# Nanobody variants against a Nocardia DUF4254 protein

The target was a DUF4254 domain-containing protein from Nocardia.

Target sequence: MKVSSDDVVGSAGSGATRRAEPARLLPGRDLILAAVRGLPHDDHPLLDAAGELAVLHELRERTPLSEAAALERRRTRLMRAIDRWAILAAPVPHAAADEHCETLGGLVDRMAGHSAQAFGALSGAPEAVYYDEWVRLDDLADSYQRLVDDLCAGVCRLPAHTY

Starting nanobody, numbered sequentially along the chain: QVQLQESGGGLVQPGGSLRLSCAASGFTFRKYYMSWVRQAPGEGREWVSDITGKRGITFYADSVKGRFTIARDNVKNTLYLLMDSLKSDDTAVYYCARREGLFGRLLRFFDHWGQGTQVTVSS

Here is the predicted structure of the unmutated complex.
């Protein structure tokens, strides 16, 4: 759906309120980080899916490889749900928009995986491993934020699903 | 103010069953992951079971797997632990605890605790 300049003129989008606003159609990095850590968050399809991905990564660590197929199918369904939400939530890309190299679902899934490694059932890992996973998660959160900003600005489009 | 109140403990014979309840108030219960933790006489606290907020995904310590069931009622804001096939090793004070996040079976990851309910399994 195209967003007209008249629709954007409203007063709600200016100033310091942006940092304190409730979850938006495409939540920012801090909300996704909270969701993949299992912290409480507002009801939102993308945040709910991100939190469930984190739980699935933890379940996978406790599941024999021979039984992992069901978990992987559910992980794929959550990634697809994130991708469908991104299509509904993001504005139509500009004609000159570049194609991004990965899906939003894939990016969020990687964040959930690193969150599970940094904070999950493997908490007996050496401190250096924990710190390295946290740095990787923080870097992915920056990438996530940049992608969301570009999607909202119409300057990129997401690739076709490859799961 | 966050409150967690356990009930349902008691004396039971080996092989018996008990159902523990934990009434929660002062926070949005369904948004938080919850746990049961127990402490046997002279021992440290031992994690027993977790349950996630909305989907109710459950995790169990190996020592109780197959015998205990964690559940929650997000309408009544109540956490449950159904204990079957009880053994003398299950004798402990059982605590309801709110988790700070998905990950954290170390004590520092539980930000609120109930006062505990005693379970005693003896013949």
């Amino acid at each position: 759906m195209k967003v007209s300049s008249d629709d954007v003129v409203g007063s709600a989008g200016s100033g310091a309120t942006r940092r304190a606003e409730p979850a938006r159609l495409l939540p920012g990095r801090d909300l996704i980080l909270a969701a993949v850590r299992g912290l409480p968050h507002d009801d939102h399809p993308l945040l709910d899916a991100a939190g469930e991905l984190a739980v699935l990564h933890e379940l996978r660590e406790r599941t024999p490889l021979s039984e992992a197929a069901a978990l992987e199918r559910r992980r794929t369904r959550l990634m697809r749900a994130i991708d469908r939400w991104a299509i509904l939530a993001a504005p139509v890309p500009h004609a000159a928009a570049d194609e991004h190299c990965e899906t939003l679902g894939g990016l969020v899934d990687r964040m959930a995986g690193h969150s599970a490694q940094a904070f999950g059932a493997l908490s007996g890992a050496p401190e250096a491993v924990y710190y390295d996973e946290w740095v990787r998660l923080d870097d992915l959160a920056d990438s996530y934020q940049r992608l969301v900003d570009d999607l909202c600005a119409g300057v990129c489009r997401l690739p076709a699903h490859t799961y | 103010q966050v409150q967690l109140q356990e009930s349902g403990g008691g004396l039971v014979q080996p092989g018996g069953s008990l159902r523990l309840s934990c009434a929660a108030s002062g926070f949005t219960f369904r948004k938080y992951y919850m746990s049961w933790v127990r402490q046997a006489p002279g021992e440290g606290r031992e994690w027993v079971s977790d349950i996630t907020g909305k989907r109710g995904i459950t995790f169990y310590a190996d020592s109780v797997k197959g015998r205990f069931t964690i559940a929650r009622d997000n309408v009544k804001n109540t956490l449950y632990l159904l204990m079957d096939s009880l053994k003398s090793d299950d004798t402990a004070v059982y605590y309801c605890a709110r988790r700070e996040g998905l990950f954290g079976r170390l004590l520092r990851f539980f930000d609120h605790w109930g006062q505990g309910t005693q379970v005693t399994v003896s013949s």

Every structure and effect on binding described here came from computation, not experiment.

## 1. R55S, R105D, L106D and D111G

Together, R55S, R105D, L106D and D111G were predicted to boost binding, and all were carried forward. Binder Arg55 in CDR2 and Arg105 in CDR3 had formed salt bridges with target Glu52 and Glu58, but also sat near target Arg74 and Arg62, respectively. Ser55 and Asp105 only grazed the target, so relief from charge repulsion may have outweighed the lost bridges.

Binder positions 106 and 111 made no stable contact before or after. Elsewhere, binder Leu102 gained contact with target Gly38, while binder Ile57 lost target Leu59.

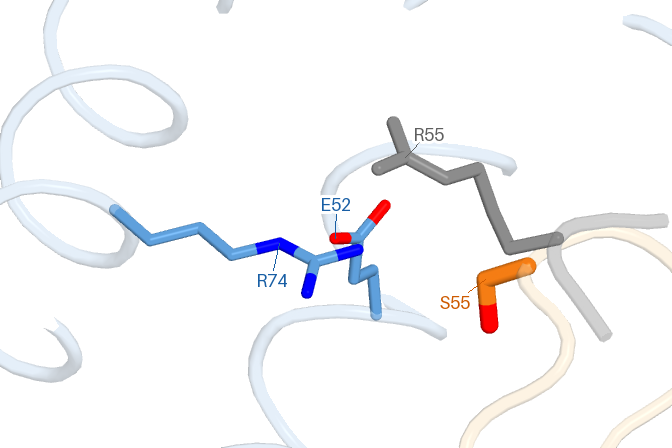
R55S beside target Glu52 and Arg74, with the old side chain gray, the new one orange and target residues blue. The close-ups each come from a single predicted structure, whose polar contacts are dashed; the text counts only contacts that most of the models share.

## 2. L102I and D105R

The variant with L102I and D105R was expected to be a weaker binder than the best design so far, and was dropped. In CDR3, Leu102 had made a backbone-to-backbone hydrogen bond with target Arg37 and nestled against target Arg37, Gly38, Ala54, Glu58 and Phe119. Isoleucine, which branches closer to the backbone, kept the bond but packed only against Ala54. Binder Arg105 again paired with target Glu58 near the positive Arg62. Poorer fit, repulsion or both could have been responsible.

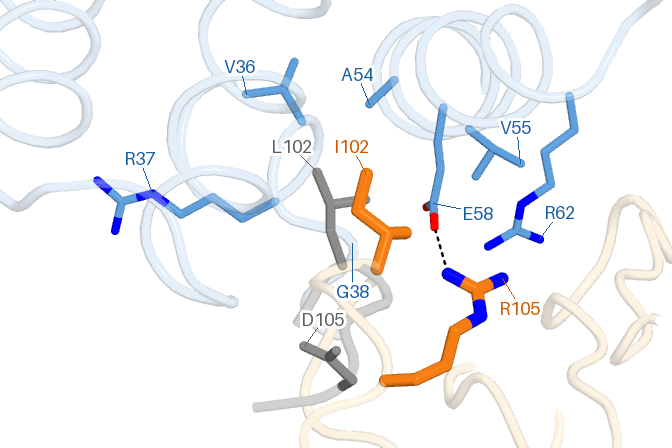
L102I and D105R with target Arg37, Gly38, Ala54, Glu58 and Arg62.

## 3. Y33L and S55Y

Y33L with S55Y was predicted to diminish binding sharply, and neither was kept. Tyr33 in CDR1 had rested against target Gly38 and Val55, while binder Ser55 lay near target Glu52 and Arg74. The variant could not be placed reliably, so lost ring packing at 33 and crowding at 55 were only possible explanations.

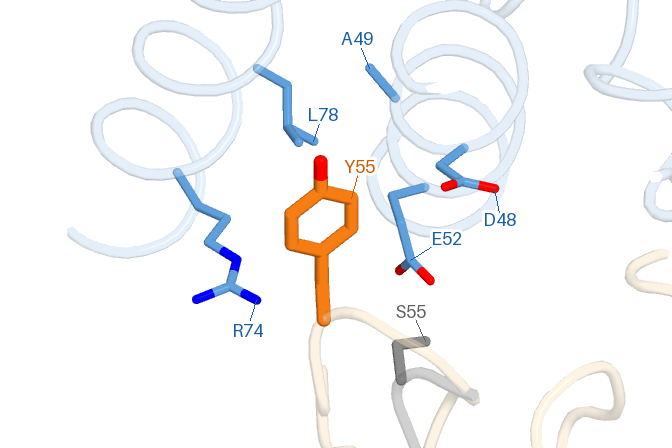
S55Y near target Asp48, Glu52 and Arg74.

## 4. Y33I and L102W

Combining Y33I and L102W was predicted to be deleterious, so the best design so far stood. Binder Ile33 merely brushed target Gly38 and lost Val55. Binder Trp102 preserved the backbone bond to target Arg37, but its packing was confined to Glu58. A larger hydrophobic side chain had not given a more extensive fit.

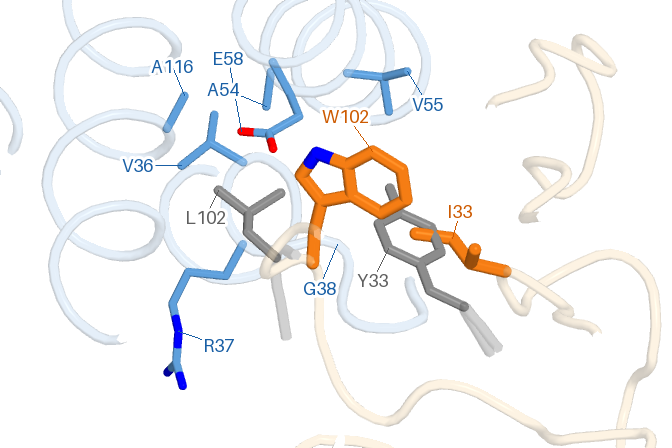
L102W and Y33I with target Arg37, Gly38, Val55 and Glu58.

## 5. F103P and R108S

With F103P and R108S, the nanobody was expected to be a much stronger binder, and it became the best design so far. Phe103 in CDR3 had only skimmed target Glu58 and the stretch from Phe119 to Ala121, and Pro103 made similarly light contact with target Val55 and Glu58. Binder position 108 had no lasting contact in either form, while binder Lys31 gained packing against target Pro40.

These contacts hardly explained so large a gain. Proline restricts the backbone and may have steadied the loop beside Leu102, but its effect was not separated from that of R108S.

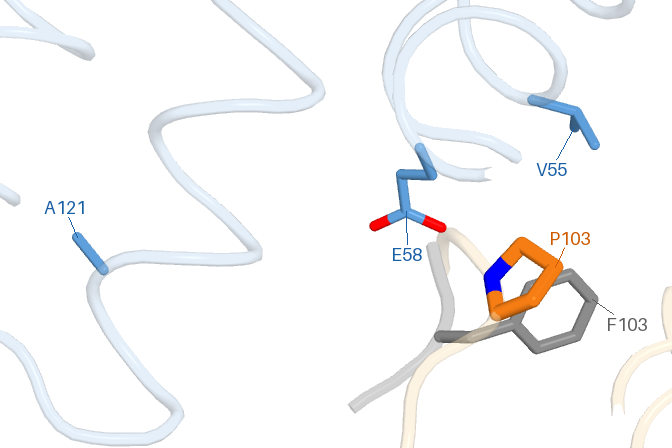
F103P near target Val55, Glu58 and Ala121.

## 6. R30S and K54Y

R30S plus K54Y was predicted to be strongly deleterious and was discarded. Arg30 in CDR1 had formed a salt bridge with target Asp43, and Lys54 in CDR2 with both Asp43 and Asp48. Neither Ser30 nor Tyr54 held a steady contact, suggesting that this acidic patch favored positive partners. Binder Lys31 also lost target Pro40, although binder Ile57 gained target Leu56.

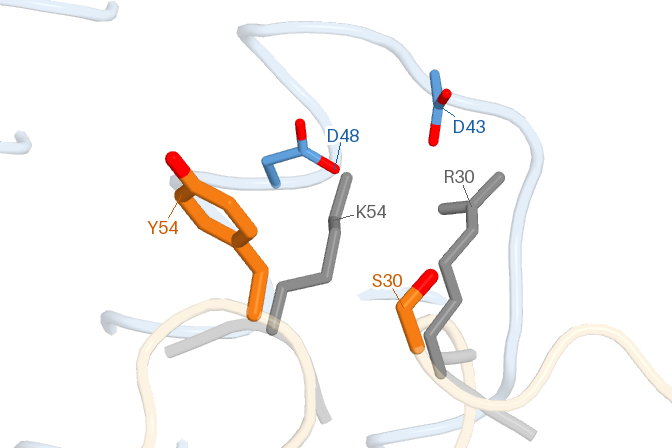
K54Y and R30S beside target Asp43 and Asp48.

## 7. Y33F and I57N

The replacements Y33F and I57N were predicted to diminish binding and were not retained. Binder Phe33 kept tyrosine's contacts with target Gly38 and Val55. Asn57 in CDR2 still met target Val55, and added contact with Leu59 and a hydrogen bond to Arg74. Apart from binder Lys31 losing target Pro40, the contacts offered little explanation. Removing the tyrosine hydroxyl or partly burying a polar amide may have carried a cost.

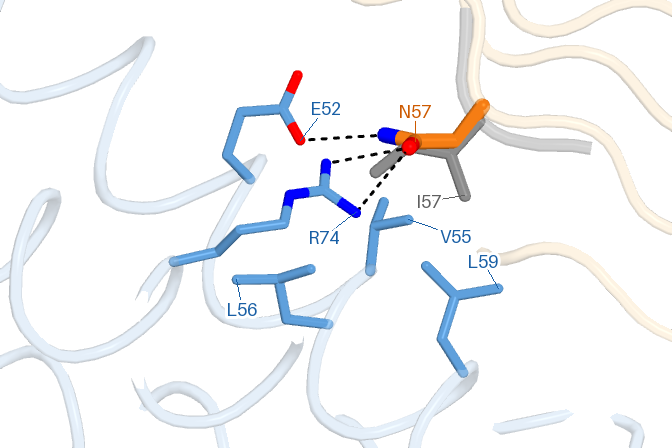
I57N with target Val55, Leu59 and Arg74.

## 8. K31L, T52F, F59V and L102Q

A much weaker binder was expected from K31L, T52F, F59V and L102Q, and none was adopted. Binder Lys31 had lain along target Pro40 and His41 and paired with Asp42. In CDR2, Thr52 had contacted target Val55, and Phe59 had covered target Val55, Leu59 and Arg62. With binder Leu102 also turned polar, charge and shape changed across the interface. No dependable structure emerged to show which mattered.

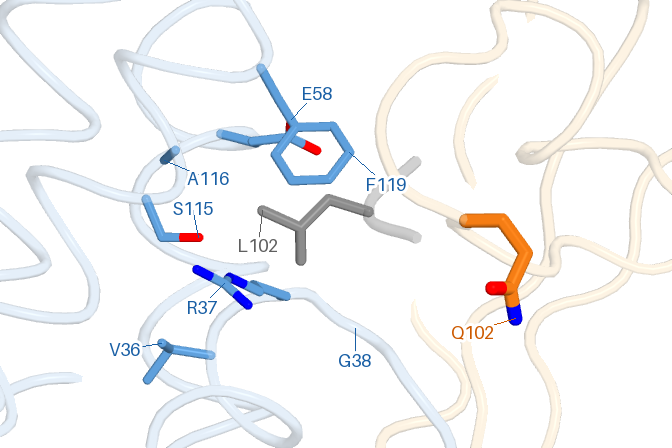
L102Q, overlaid on the earlier design's pose, near target Arg37, Gly38, Glu58 and Phe119.

## 9. R30S and L102Y

Pairing R30S with L102Y was predicted to diminish binding greatly, leaving the best design so far unchanged. Serine could not reproduce binder Arg30's salt bridge to target Asp43, and tyrosine may have fitted poorly into leucine's place among target Arg37, Ala54 and Phe119. The modelled complex was too uncertain to test either explanation.

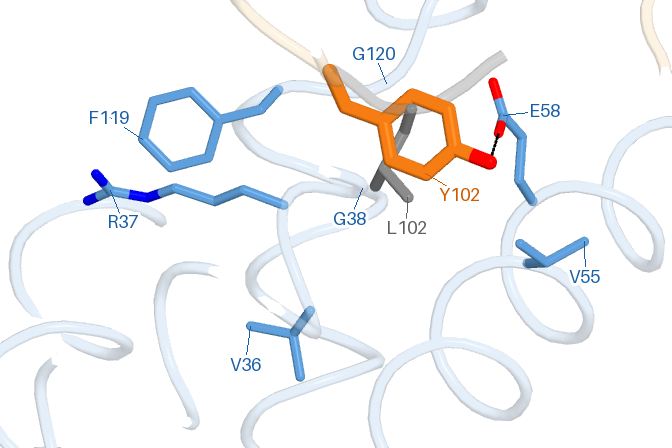
L102Y with target Arg37, Gly38, Glu58 and Phe119.

## 10. Y32L and G104P

Y32L and G104P together were predicted to be highly deleterious and were set aside. Tyr32 in CDR1 had leaned on target Pro40, a common pairing of aromatic and proline rings, whereas binder Gly104 had no consistent contact. The variant's position was unresolved, but leucine may have weakened that pairing, or proline may have distorted CDR3.

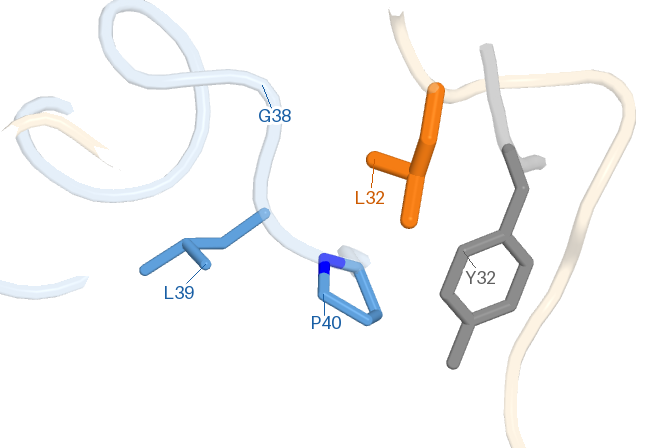
Y32L beside target Gly38, Leu39 and Pro40.

## 11. P103F and D105R

Restoring two starting residues with P103F and D105R was expected to give a far weaker binder, so Pro103 and Asp105 stayed. Binder Pro103 had lightly touched target Val55 and Glu58, and Asp105 had grazed target Ser123. Now Phe103 lay against target Phe119 and Gly120, and Arg105 against target Tyr130.

Added packing therefore did not explain the outcome. Because Ser108 was still present, the result was consistent with a role for Pro103 in shaping the loop, though D105R could also account for it.

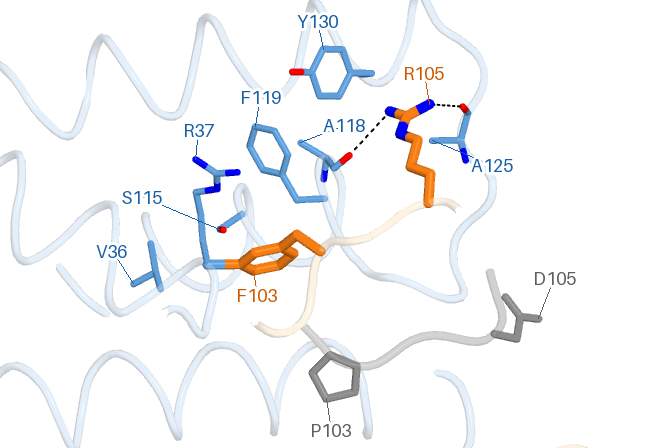
P103F and D105R, with the old binder overlaid on the new pose, near target Arg37, Phe119 and Tyr130.

## 12. S55R and L102Y

S55R with L102Y was predicted to diminish binding severely and was rejected. No trustworthy placement was obtained. Arginine at binder position 55 may have revived the repulsion from target Arg74 that serine avoided, while tyrosine may again have disrupted the close fit of binder Leu102.

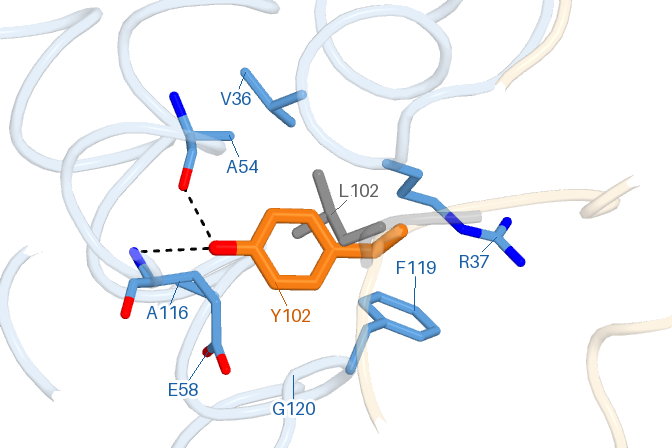
L102Y among target Arg37, Ala54, Glu58 and Phe119.

## 13. Y32S and G101K

The variant carrying Y32S and G101K was expected to be a much weaker binder and went no further. Serine removed the binder ring that had met target Pro40. Gly101 in CDR3 had sat just within reach of target Arg37, Gly38, Leu39 and Phe119, perhaps leaving no room for lysine. The new contacts could not be established.

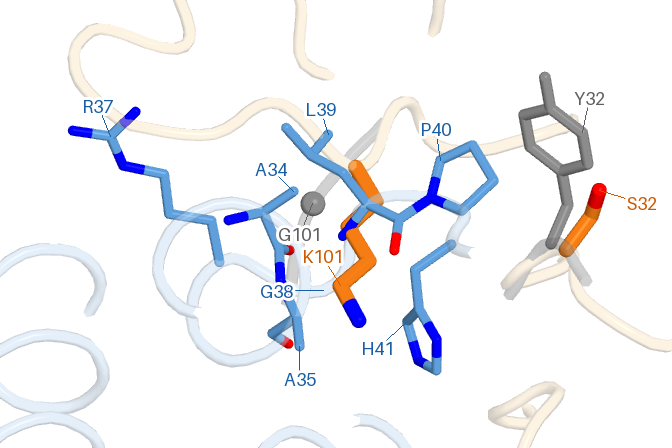
G101K and Y32S, overlaid on the earlier design's pose, near target Arg37, Gly38, Leu39 and Pro40.

## 14. K31L and K54H

K31L combined with K54H was predicted to be very deleterious, so both lysines remained. Between them, these binder residues had formed salt bridges with target Asp42, Asp43 and Asp48. Leucine is uncharged and histidine mostly so at neutral pH. Lost attraction was thus a plausible cause, as in variant 6, although the binding mode was uncertain.

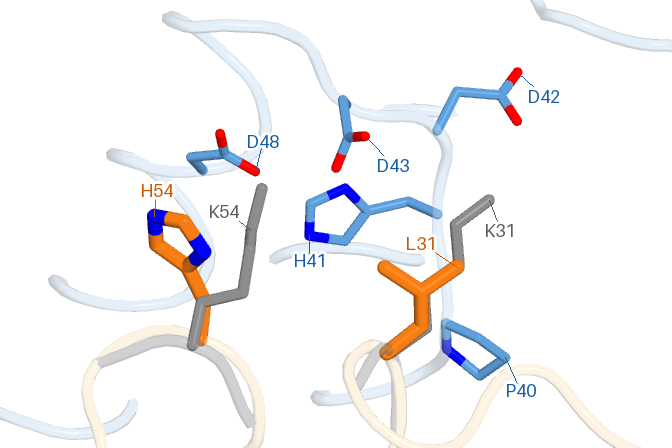
K31L and K54H, overlaid on the earlier design's pose, beside target Asp42, Asp43 and Asp48.

## 15. E100Y and G101R

Introducing E100Y and G101R was predicted to diminish binding steeply, and neither was carried forward. Binder Glu100 had only glancing contact with target Leu39. Two bulky residues just before binder Leu102 might have displaced its backbone from target Arg37, but there was no reliable structure to confirm this.

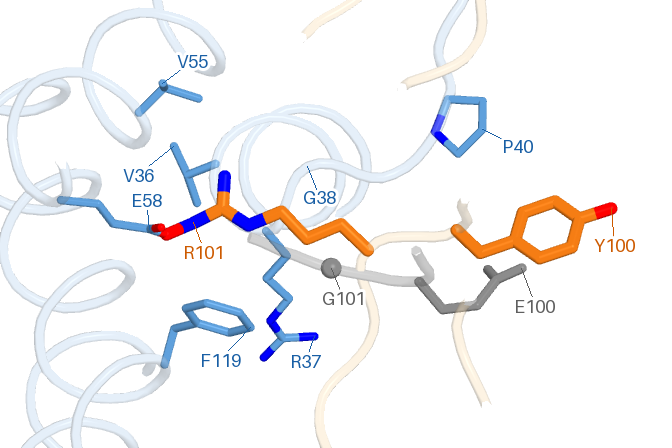
G101R and E100Y with target Arg37, Gly38, Pro40 and Phe119.

## 16. Y32V, Y33D, K54Y and G101Y

Y32V, Y33D, K54Y and G101Y were expected to make a far weaker binder, and the set was dropped. The nanobody lost the rings that had met target Pro40, Gly38 and Val55, along with the charge facing target Asp43 and Asp48, and gained bulk at position 101. With several replacements and no credible bound arrangement, no single cause could be assigned.

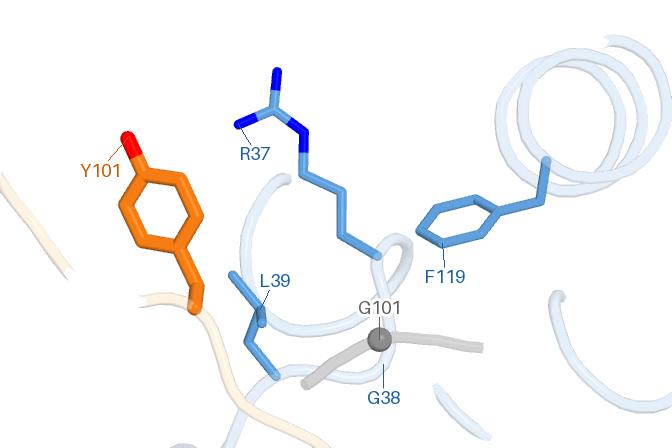
G101Y, overlaid on the earlier design's pose, near target Arg37, Gly38, Leu39 and Phe119.

## 17. T52H and D106N

T52H and D106N were jointly predicted to be strongly deleterious and were not kept. Binder His52 contacted target Val55, as threonine had. Binder Asp106 had by now settled against target Ser123, whereas Asn106 met Leu122. Binder Lys31 even gained a hydrogen bond to the backbone of target His41, and binder Pro103 packed against target Glu58. The contacts did not explain the decline.

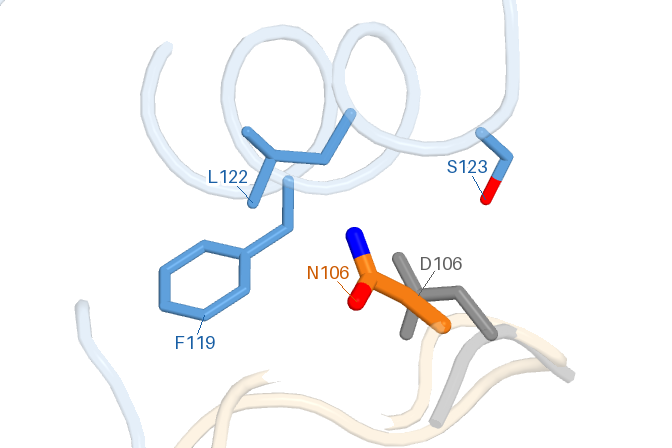
D106N beside target Phe119, Leu122 and Ser123.

## What this target wants from a binder

Variant 5 was the best overall, carrying R55S, F103P, R105D, L106D, R108S and D111G. It was expected to be a much stronger binder than the starting nanobody, and its interface was modelled with confidence.

Final sequence: QVQLQESGGGLVQPGGSLRLSCAASGFTFRKYYMSWVRQAPGEGREWVSDITGKSGITFYADSVKGRFTIARDNVKNTLYLLMDSLKSDDTAVYYCARREGLPGDDLSFFGHWGQGTQVTVSS

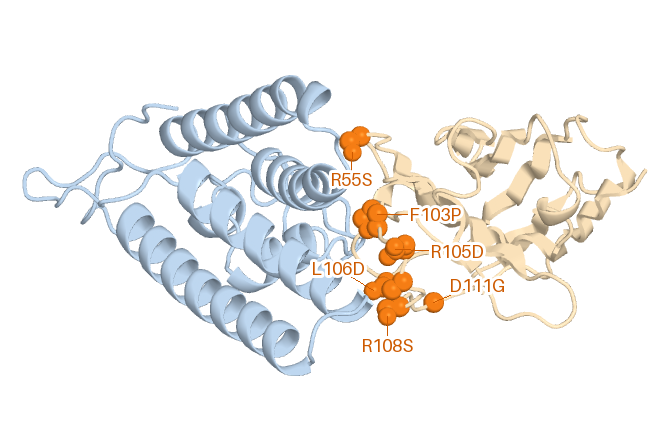
The final complex, with the target pale blue, the binder pale orange and side chains that differ from the start as orange spheres.

The predictions favored positive side chains at binder positions 30, 31 and 54, facing target Asp42, Asp43 and Asp48. They also favored aromatic Tyr32 and Tyr33 against the target loop at Pro40 and Gly38, with binder Thr52, Ile57 and Phe59 supplying largely nonpolar packing around target Val55. In CDR3, leucine was preferred at 102, where it combined a backbone bond to target Arg37 with packing that extended to Ala54, Glu58 and Phe119. The favored loop also held Gly101, Pro103, Gly104, Asp105 and Asp106, perhaps more for shape and charge than for direct contact.

The predictions disfavored variants that removed those positive charges or tyrosines, enlarged binder positions 52 or 101, replaced Leu102, or put arginine at 55 or 105, where it could approach the target's own arginines. Every variant contained several replacements, so these preferences for individual positions remained inferences.